A proline sits in a helix of GlcNAc-PI de-N-acetylase from the Patescibacteria group, its nonpolar ring surrounded by a methionine and several charged side chains. That helix and the loop before it form the site for this nanobody (VHH). All structures and outcomes here are computed predictions, untested at the bench.

Target sequence: MERLKLDEGARVLVIVAHPDDETIWMGGTIARHKKVQWTLVALCRKSDPDRMPKFKRVAKHYGASGLICDLEDEGVMSIQESISAIQNILRKELPEKKWDVVFTHGANGEYGHPRHKGTHHAVKEMLKTGELKARTAFFFAYRLDEKKKVAIPQENVPRAVELSAKEWRAKRGIMKELYGFEAQSFENRSCAPIETFSKYV

Starting nanobody: ELQLVESGGGLVQAGGSLTVSCAASGRLSSKYSVGWSRQAPGKERELVAVILSDGYIWYADTVKGRFTISRDNAKNTLYLQMNSLKPEDTAMYYCAAYRSGSRGKSYWGQGTQVTVSG

Co-folded model of the target and the binder:
């Protein structure tokens, strides 16, 4: 397991389904790399009067550019149907098609959410065809712990970021103070002190 | 059940001012993010201004500097003060409340019409 490090000035894209995913799965990584040019894309909830303003202030807190879109999130689309919808959104909304690093959801959706899975497949296909270009791409590497009802880091991952106590506290603070998730919520409890990634090959 | 009722809409000349109000059947403070959306004929509904449950205020770029959202806890009422009104501000204005957290539920009023002439 190697430490994940990002170069100063790198142009890095994070594509997530929901406002909160960028923080749950990689908030410590974002906060640690202050000299990276971060672009955060949340595919869902542009029309949500609570979540949309919260995403914007979280992006500002990170010093990141924040884009939010309105992908259907009510379960009407299947995972397969969502793939082309996500690709269409990304074609229209992304400011650029070439990046130094791209991050997105893992194939298992961390805890199985259909929009996380659809996002993984949509982005992976765009990387495969070259429609989205990155020198390196990483996927969140988590799994559901059924006993504790929380998402936890996978073991034996190629890359990880171990958070200090201060960094871990800051990540959970974003979830509580800026997103408003209670300490016992699934979202807050899933904020691990180690952030884990698989590498696109 | 939280119920929301808008009032104060009407016809106003361009450059004028108008305040719309939203009265709530229950307490709007601390647990709710509250705000205003608008919908012009043939257009999609858009967010205009929001007060989050923690007091953070957000405005759409199209209204920044002209509109002010506020609330009066004693009257359990949300306000939108609209200044320097333009014809493109003509719309049905909807009050909304959203209980923040992982299980949010939204409540909407029936709307009040604002028409800007000239």
């Amino acid at each position: 397991m190697e430490r994940l490090k990002l170069d100063e000035g790198a142009r890095v894209l994070v594509i997530v389904a929901h406002p909160d995913d960028e923080t749950i799965w990689m908030g410590g990584t974002i906060a640690r790399h202050k000299k990276v040019q971060w672009t955060l894309v949340a595919l869902c909830r542009k029309s949500d009067p609570d979540r949309m303003p919260k995403f914007k202030r979280v992006a500002k807190h990170y010093g990141a550019s924040g884009l939010i879109c309105d992908l259907e999130d009510e379960g009407v689309m299947s995972i397969q149907e969502s793939i082309s919808a996500i690709q269409n959104i990304l074609r229209k909304e992304l400011p650029e098609k070439k990046w130094d690093v791209v991050f997105t959801h893992g194939a298992n959706g961390e805890y199985g959410h259909p929009r996380h899975k659809g996002t993984h497949h949509a982005v992976k296909e765009m990387l495969k065809t070259g429609e989205l270009k990155a020198r390196t791409a990483f996927f969140f590497a988590y799994r559901l712990d059924e006993k504790k009802k929380v998402a936890i880091p996978q073991e034996n991952v190629p890359r990880a970021v171990e958070l200090s106590a201060k960094e871990w506290r800051a990540k959970r603070g974003i979830m509580k103070e800026l997103y408003g998730f209670e300490a016992q919520s699934f979202e807050n409890r899933s904020c691990a002190p180690i952030e884990t990634f698989s590498k696109y090959v | 059940e939280l119920q929301l009722v808008e009032s104060g809409g009407g016809l106003v000349q361009a450059g004028g001012s108008l305040t719309v109000s939203c009265a709530a059947s229950g307490r709007l403070s601390s647990k709710y993010s509250v705000g205003w959306s608008r919908q012009a004929p043939g257009k999609e509904r858009e967010l205009v201004a929001v007060i989050l449950s923690d007091g953070y205020i957000w405005y759409a770029d199209t209204v920044k500097g002209r509109f002010t959202i506020s609330r009066d806890n004693a009257k359990n009422t949300l306000y939108l003060q609209m200044n320097s009104l333009k014809p493109e501000d003509t719309a049905m204005y909807y009050c909304a409340a959203y209980r923040s957290g992982s299980r949010g539920k939204s409540y909407w009023g029936q709307g009040t019409q604002v028409t800007v002439s000239g």

Numbering runs sequentially along each chain, with no antibody scheme. The proline is target P53, initially covered by binder CDR2 residues V50, L52 and W58, while framework L47 rests on target P49 and M52. Binder S33 and Y98 meet target D50, and binder D54 and Y56 meet target R57.

## Mutant 1: S33D, D54N

What S33D and D54N do to predicted binding is weaken it sharply. Binder S33 hydrogen-bonds to target D50 and binder D54 forms a salt bridge with target R57, but the mutant cannot be placed reliably. Plausibly, one change sets an acid against an acid while the other removes an attractive charge. The starting design remains the incumbent.

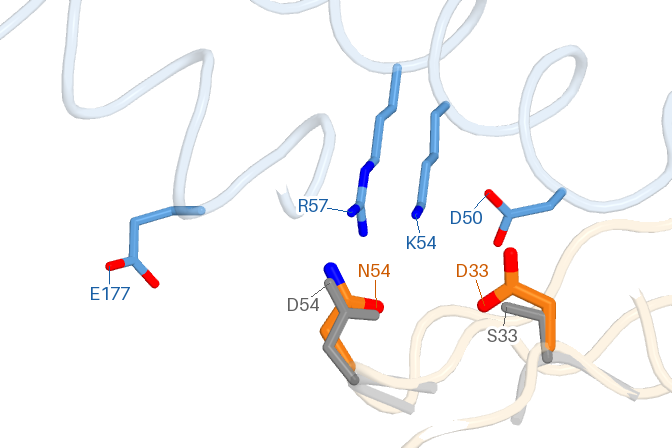
S33D and D54N laid onto the earlier pose, with old side chains gray, new ones orange, and target D50, K54, R57 and E177 blue. Throughout, dashed lines are the polar contacts of just the one model drawn; the discussion ignores those that don't recur across predictions.

## Mutant 2: S33T, W58Y, R103G

Relative to the incumbent, S33T, W58Y and R103G make a better predicted binder. Binder T33 keeps the hydrogen bond to target D50 and, with an extra methyl group, also packs against it. Binder Y58 covers target M52 and P53 as tryptophan does, binder L47 gains contact with target P53, and position 103 has no lasting contact either way. The credit cannot be divided, and all three changes carry forward.

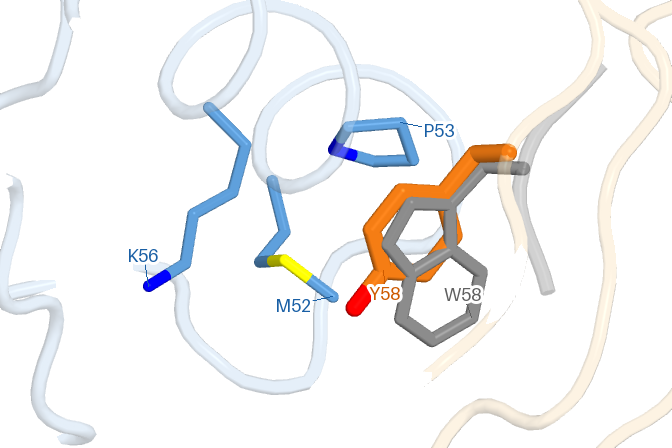
W58Y beside target M52, P53 and K56.

## Mutant 3: T33S, K105P

T33S with K105P is predicted to render the nanobody less sticky toward the target. Serine retains the hydrogen bond to target D50 but gives up the packing, while binder S100 gains a hydrogen bond to target K54. Binder position 105 stays off the interface, so the lost methyl is the likelier cause, though it is not tested alone. Neither change is kept.

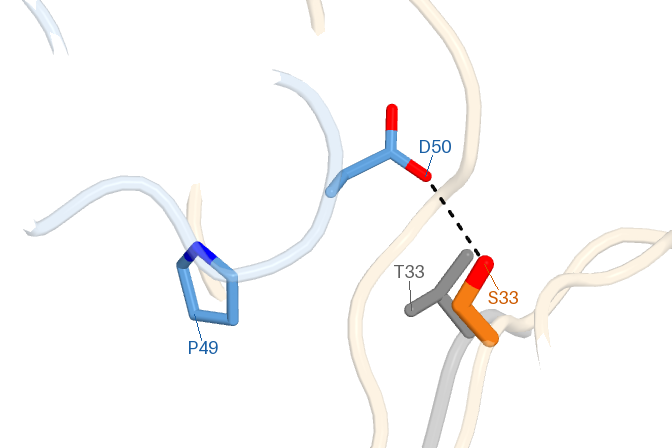
T33S beside target P49 and D50.

## Mutant 4: D54G, S100I

It would seem that D54G and S100I leave computed affinity much lower. No dependable pose emerges. Glycine cannot replace the salt bridge to target R57, and isoleucine puts hydrocarbon where binder S100 just grazes the charged target residues D50 and K54. Either could be costly, and the incumbent stands.

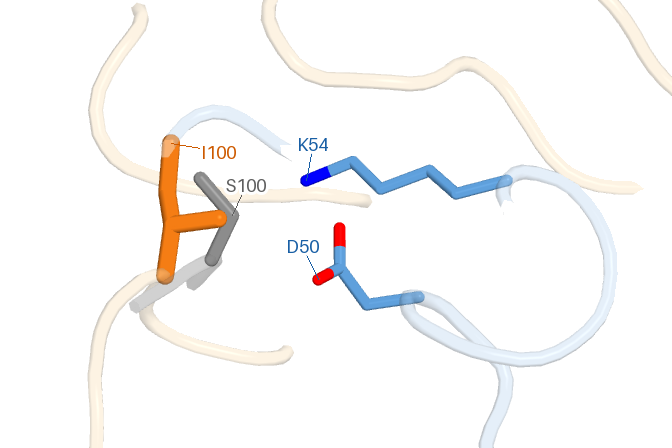
S100I near target D50 and K54.

## Mutant 5: K31S, S106T

If you make K31S and S106T, predicted binding goes up. Binder S106 has no steady partner, whereas T106 leans on target P49, which binder Y98 stops touching. Binder position 31 makes no consistent contact before or after. A methyl against a proline ring is a reasonable explanation, although the pair is only tested together. Both changes join the incumbent.

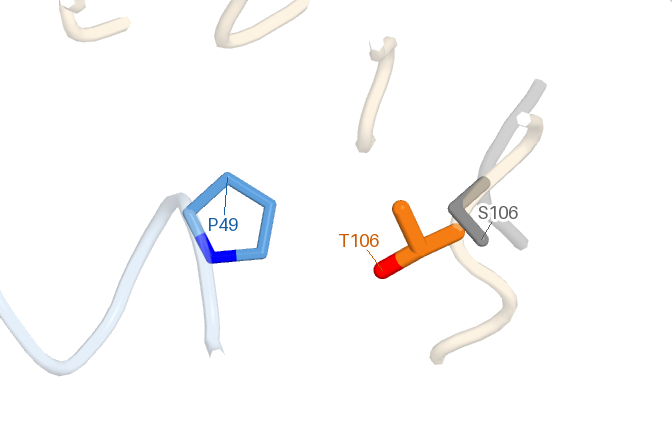
S106T next to target P49.

## Mutant 6: T33L, L52Q

Here T33L and L52Q lower predicted binding steeply. In the incumbent, binder T33 hydrogen-bonds to target D50, and binder L52 lies across target D50, P53 and K54. The mutant finds no convincing pose, perhaps because the chemistry is reversed at both spots: leucine offers the acid no hydroxyl, and glutamine offers the proline a polar amide. Both are dropped.

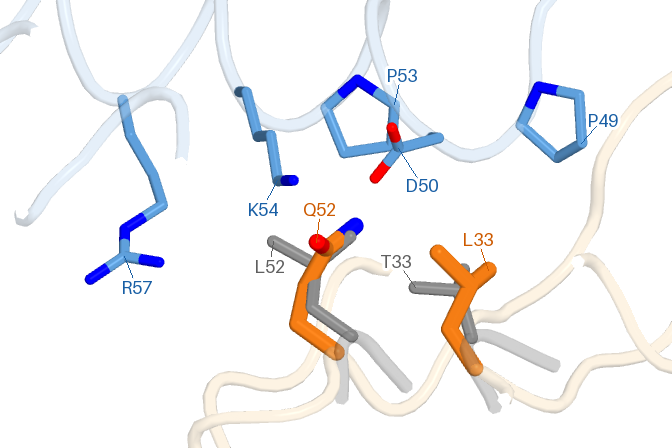
L52Q and T33L with target P49, D50, P53, K54 and R57.

## Mutant 7: L52R, Y58F, T106V

The predicted effect of L52R, Y58F and T106V is to weaken binding greatly. Binder L52 and Y58 share target P53, and binder T106 touches target P49, but their replacements cannot be located with confidence. Two changes merely lose hydroxyls, so I suspect the arginine, which brings positive charge near target K54 and R57. The incumbent is unchanged.

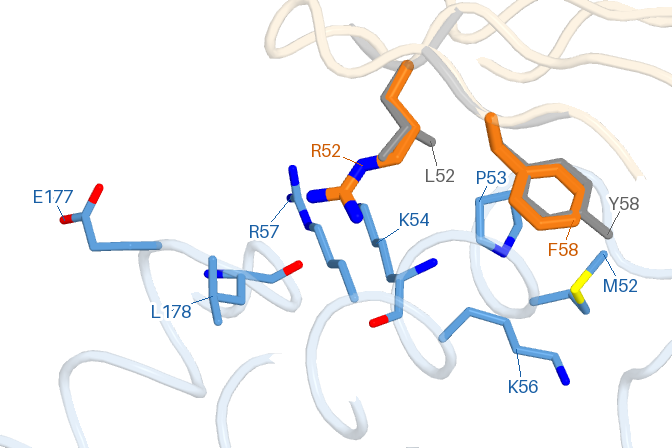
L52R and Y58F laid onto the earlier pose, near target M52, P53, K54 and R57.

## Mutant 8: V50F, Y58M, A96L

Against the incumbent, V50F, Y58M and A96L make a far poorer predicted binder. Small binder residues V50 and A96 sit against target P53 and P49 respectively, so enlarging them may crowd those rigid rings. Methionine also removes the aromatic face over target M52 and P53. With no trustworthy pose, this is only inference. None is retained.

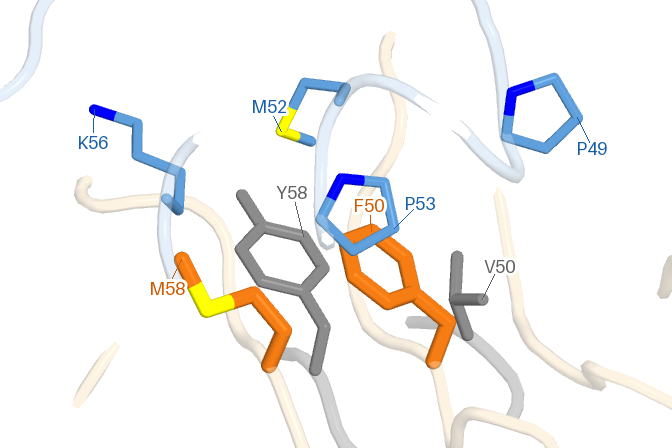
Y58M and V50F with target P49, M52, P53 and K56.

## Mutant 9: K105L, T106S

K105L and T106S render the modelled nanobody much less sticky. Serine at binder position 106 loses target P49, and binder Y98 returns to that proline, reversing the exchange in mutant 5. Binder position 105 still has no stable contact. This supports a role for the threonine methyl, though the leucine could act indirectly. The incumbent holds.

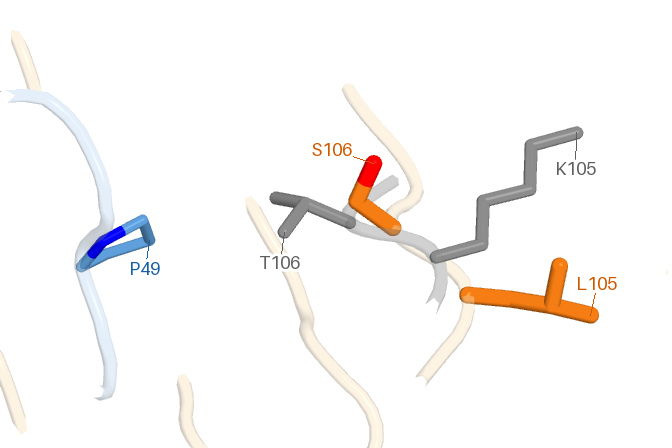
T106S and K105L, shown with target P49.

## Mutant 10: Y98K, K105P

It appears that Y98K and K105P leave predicted affinity higher. Binder Y98 packs against target D50; K98 instead lies along target D48 and forms a salt bridge with it, despite the like charge of target R45 nearby. Binder L47 also reaches target S47, binder S100 hydrogen-bonds to target K54, and the backbone of binder G101 hydrogen-bonds to target D50.

Binder P105 has no steady target contact. It might shape CDR3, but it also appears in the weaker mutant 3, so the new charge pair is the more persuasive explanation. Both changes carry forward.

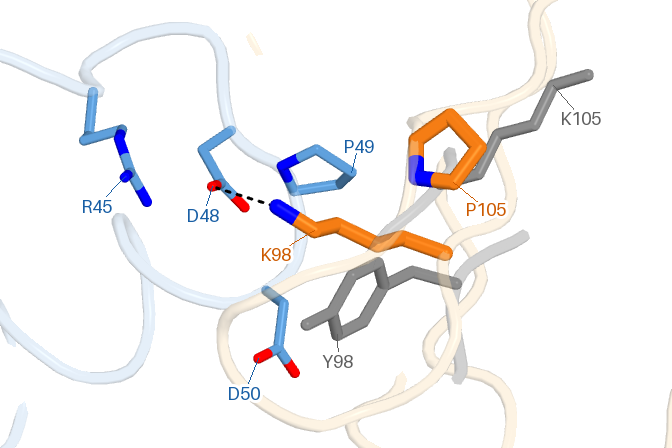
Y98K and K105P with target R45, D48, P49 and D50.

## Mutant 11: Y56F, Y58P

Make Y56F and Y58P, and expected binding goes far down. Binder F56 still rests on target R57, but binder P58 keeps only target P53 and loses M52. Binder L47 lets go of target S47, and binder K98 comes near another positive charge, target R51. Proline probably covers too little surface and may disturb the strand. The mutant is set aside.

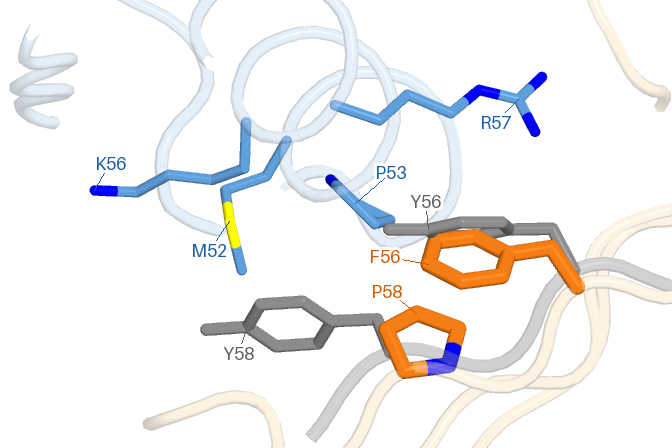
Y58P and Y56F beside target M52, P53, K56 and R57.

## Mutant 12: T33A, D54W

Here T33A and D54W cut predicted binding severely. Alanine lacks the hydroxyl that binder T33 offers target D50, and tryptophan replaces the acid facing target R57 with a large neutral ring. As in mutant 1, altering both polar contacts leaves no credible pose, and their separate costs are unknown. The incumbent stays.

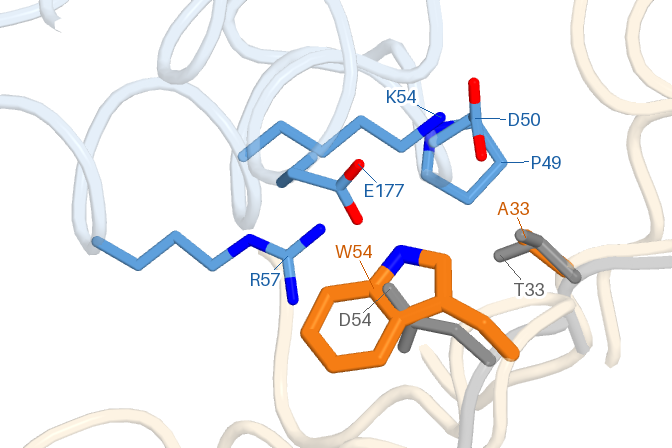
D54W and T33A laid onto the earlier pose, near target D50, K54 and R57.

## Mutant 13: K98F, S102G

What K98F and S102G do to modelled binding is weaken it considerably. Binder F98 abandons the salt bridge with target D48 and settles on target P49, which binder A96 and T106 both lose. Binder G102 only brushes target D50. New contacts from binder L47 to target P53 and binder Y58 to target K56 apparently fail to compensate. Neither change survives.

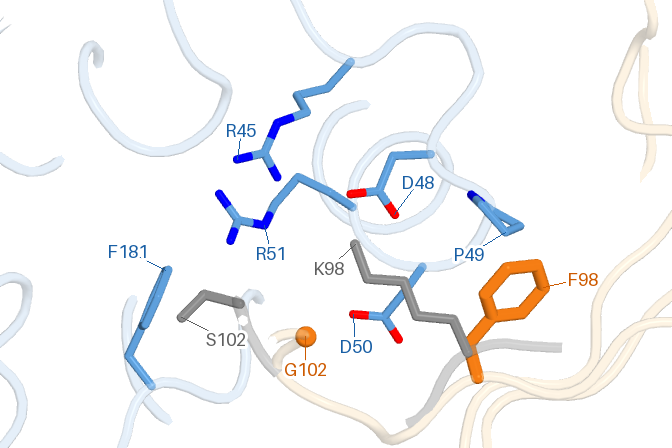
K98F and S102G with target R45, D48, P49, D50 and R51.

## Mutant 14: L52Q, Y58R

Compared with the incumbent, L52Q and Y58R give a much poorer predicted binder. Binder L52 and Y58 together cover target M52, P53 and K54, and the mutant has no well-defined pose. Polar replacements likely suit the methionine and proline badly, and arginine may also be repelled by target K56. Both are discarded.

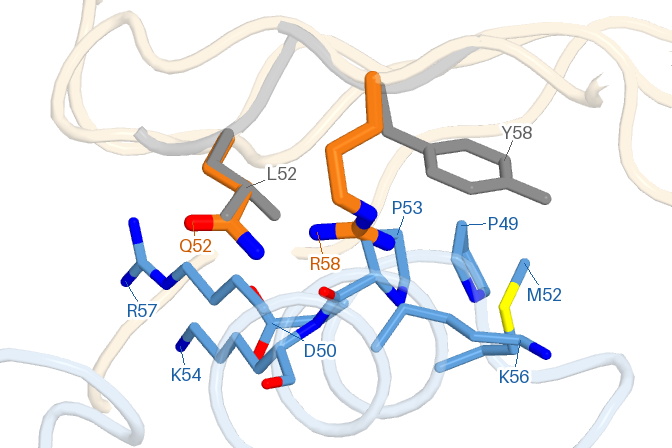
L52Q and Y58R laid onto the earlier pose, around target M52, P53, K54 and K56.

## Mutant 15: T33R, L52K, K98N

T33R, L52K and K98N are predicted to render the nanobody far less sticky. These binder positions normally engage target D50, P53 and D48 respectively, but the mutant's placement is uncertain. Arginine opposite an aspartate sounds attractive, yet may be too long for a spot that fits threonine. Lysine adds charge near target K54, and asparagine cannot form a salt bridge. Nothing carries forward.

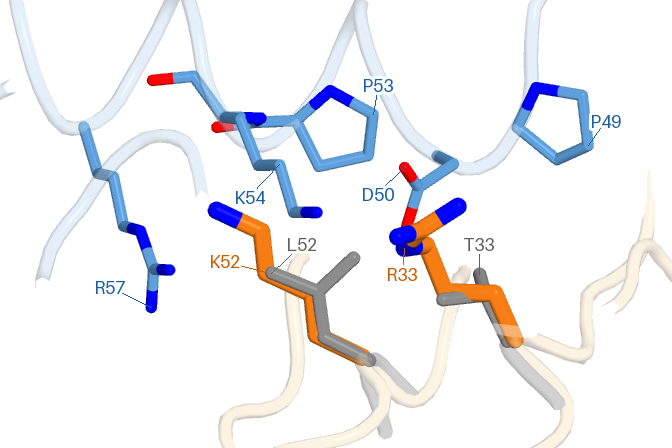
T33R and L52K laid onto the earlier pose, near target D50, P53, K54 and R57.

## Mutant 16: V50Y, D54P

It would seem that V50Y and D54P leave expected affinity far lower. Binder Y50 meets target P49 instead of P53, binder A96 loses target P49, and binder P54 no longer holds target R57. Binder L47 picks up target P53, while binder E44 approaches the like-charged target D70. This suggests a shifted fit on top of a lost salt bridge. The incumbent remains.

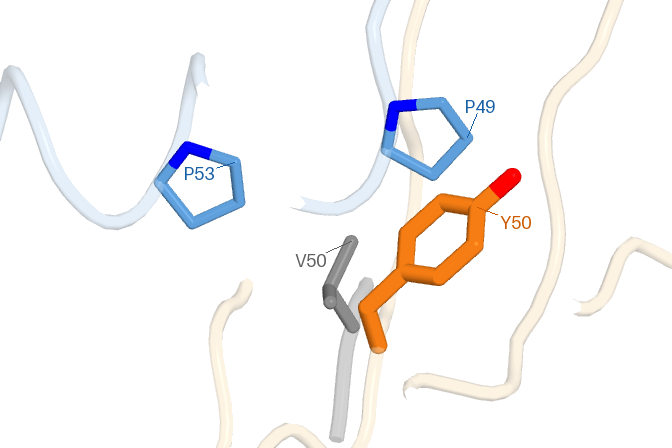
V50Y with target P49 and P53.

## Mutant 17: L28I, K98Y, S102P

If you make L28I, K98Y and S102P, computed binding drops a long way. Like phenylalanine, tyrosine at binder position 98 trades target D48 for P49. Binder A96 loses target P49, binder L47 loses target S47, and binder G101 loses its backbone hydrogen bond to target D50. Binder positions 28 and 102 make no steady contact, though proline could bend the loop. None is kept.

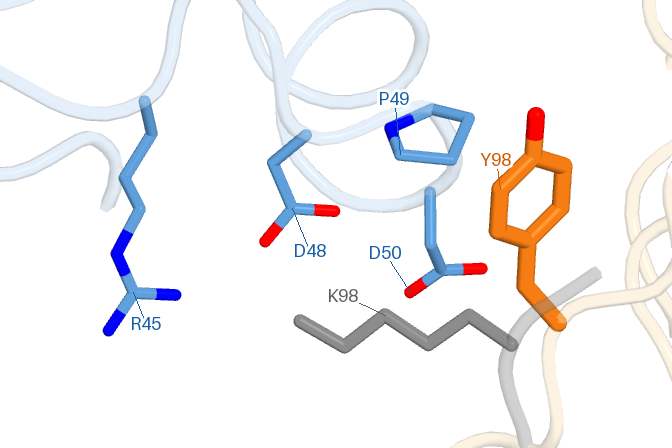
K98Y beside target R45, D48, P49 and D50.

## Mutant 18: D54T, Y56F, Y58T

Here D54T, Y56F and Y58T lower predicted binding heavily. No reliable pose remains. Threonine at binder position 54 has no charge for target R57, and at 58 it is probably too short to span target M52 and P53. Binder F56 preserves its contact in mutant 11, making it the lesser suspect. The incumbent is retained.

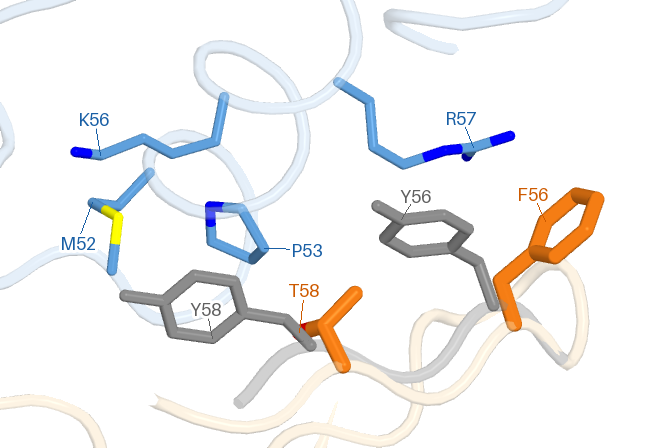
Y58T and Y56F with target M52, P53, K56 and R57.

## What this target wants

The best design is mutant 10, which carries K31S, S33T, W58Y, Y98K, R103G, K105P and S106T. It is predicted to bind far better than the starting nanobody, with a confidently modelled interface.

Final nanobody: ELQLVESGGGLVQAGGSLTVSCAASGRLSSSYTVGWSRQAPGKERELVAVILSDGYIYYADTVKGRFTISRDNAKNTLYLQMNSLKPEDTAMYYCAAKRSGSGGPTYWGQGTQVTVSG

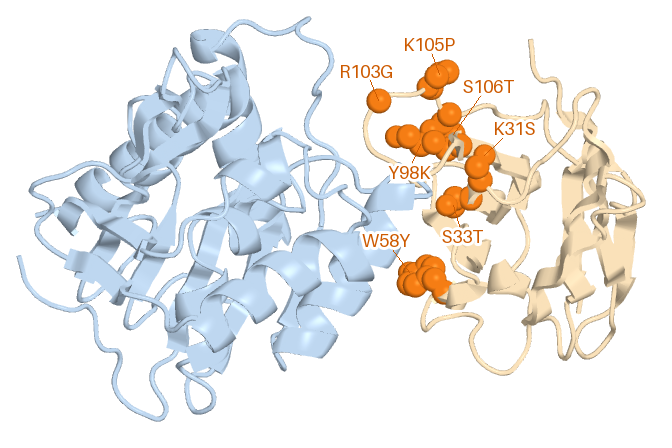
The whole final complex, with the target pale blue, the binder pale orange and side chains that differ from the start as orange spheres.

The predictions favor a close-fitting nonpolar cover over target P49, M52 and P53. On the binder, that means leucines at 47 and 52, compact residues at 50 and 96, an aromatic ring at 58 and threonine at 106.

Around that patch, they favor matched polar partners. Target D50 takes a small hydroxyl side chain at binder 33, preferably threonine, plus the backbone of binder G101. Target R57 takes an acid at binder 54 and a ring at 56. Target D48 pairs with lysine at binder 98, and target K54 with serine at binder 100.

Every mutant combines changes, so these single-position preferences are inferences. On the binder, the predictions argue against extra bulk at 33, 50 or 96, polar or positive residues at 52, and losing the acid at 54 or the aromatic ring at 58. They also disfavor trading the lysine at 98 for an aromatic side chain.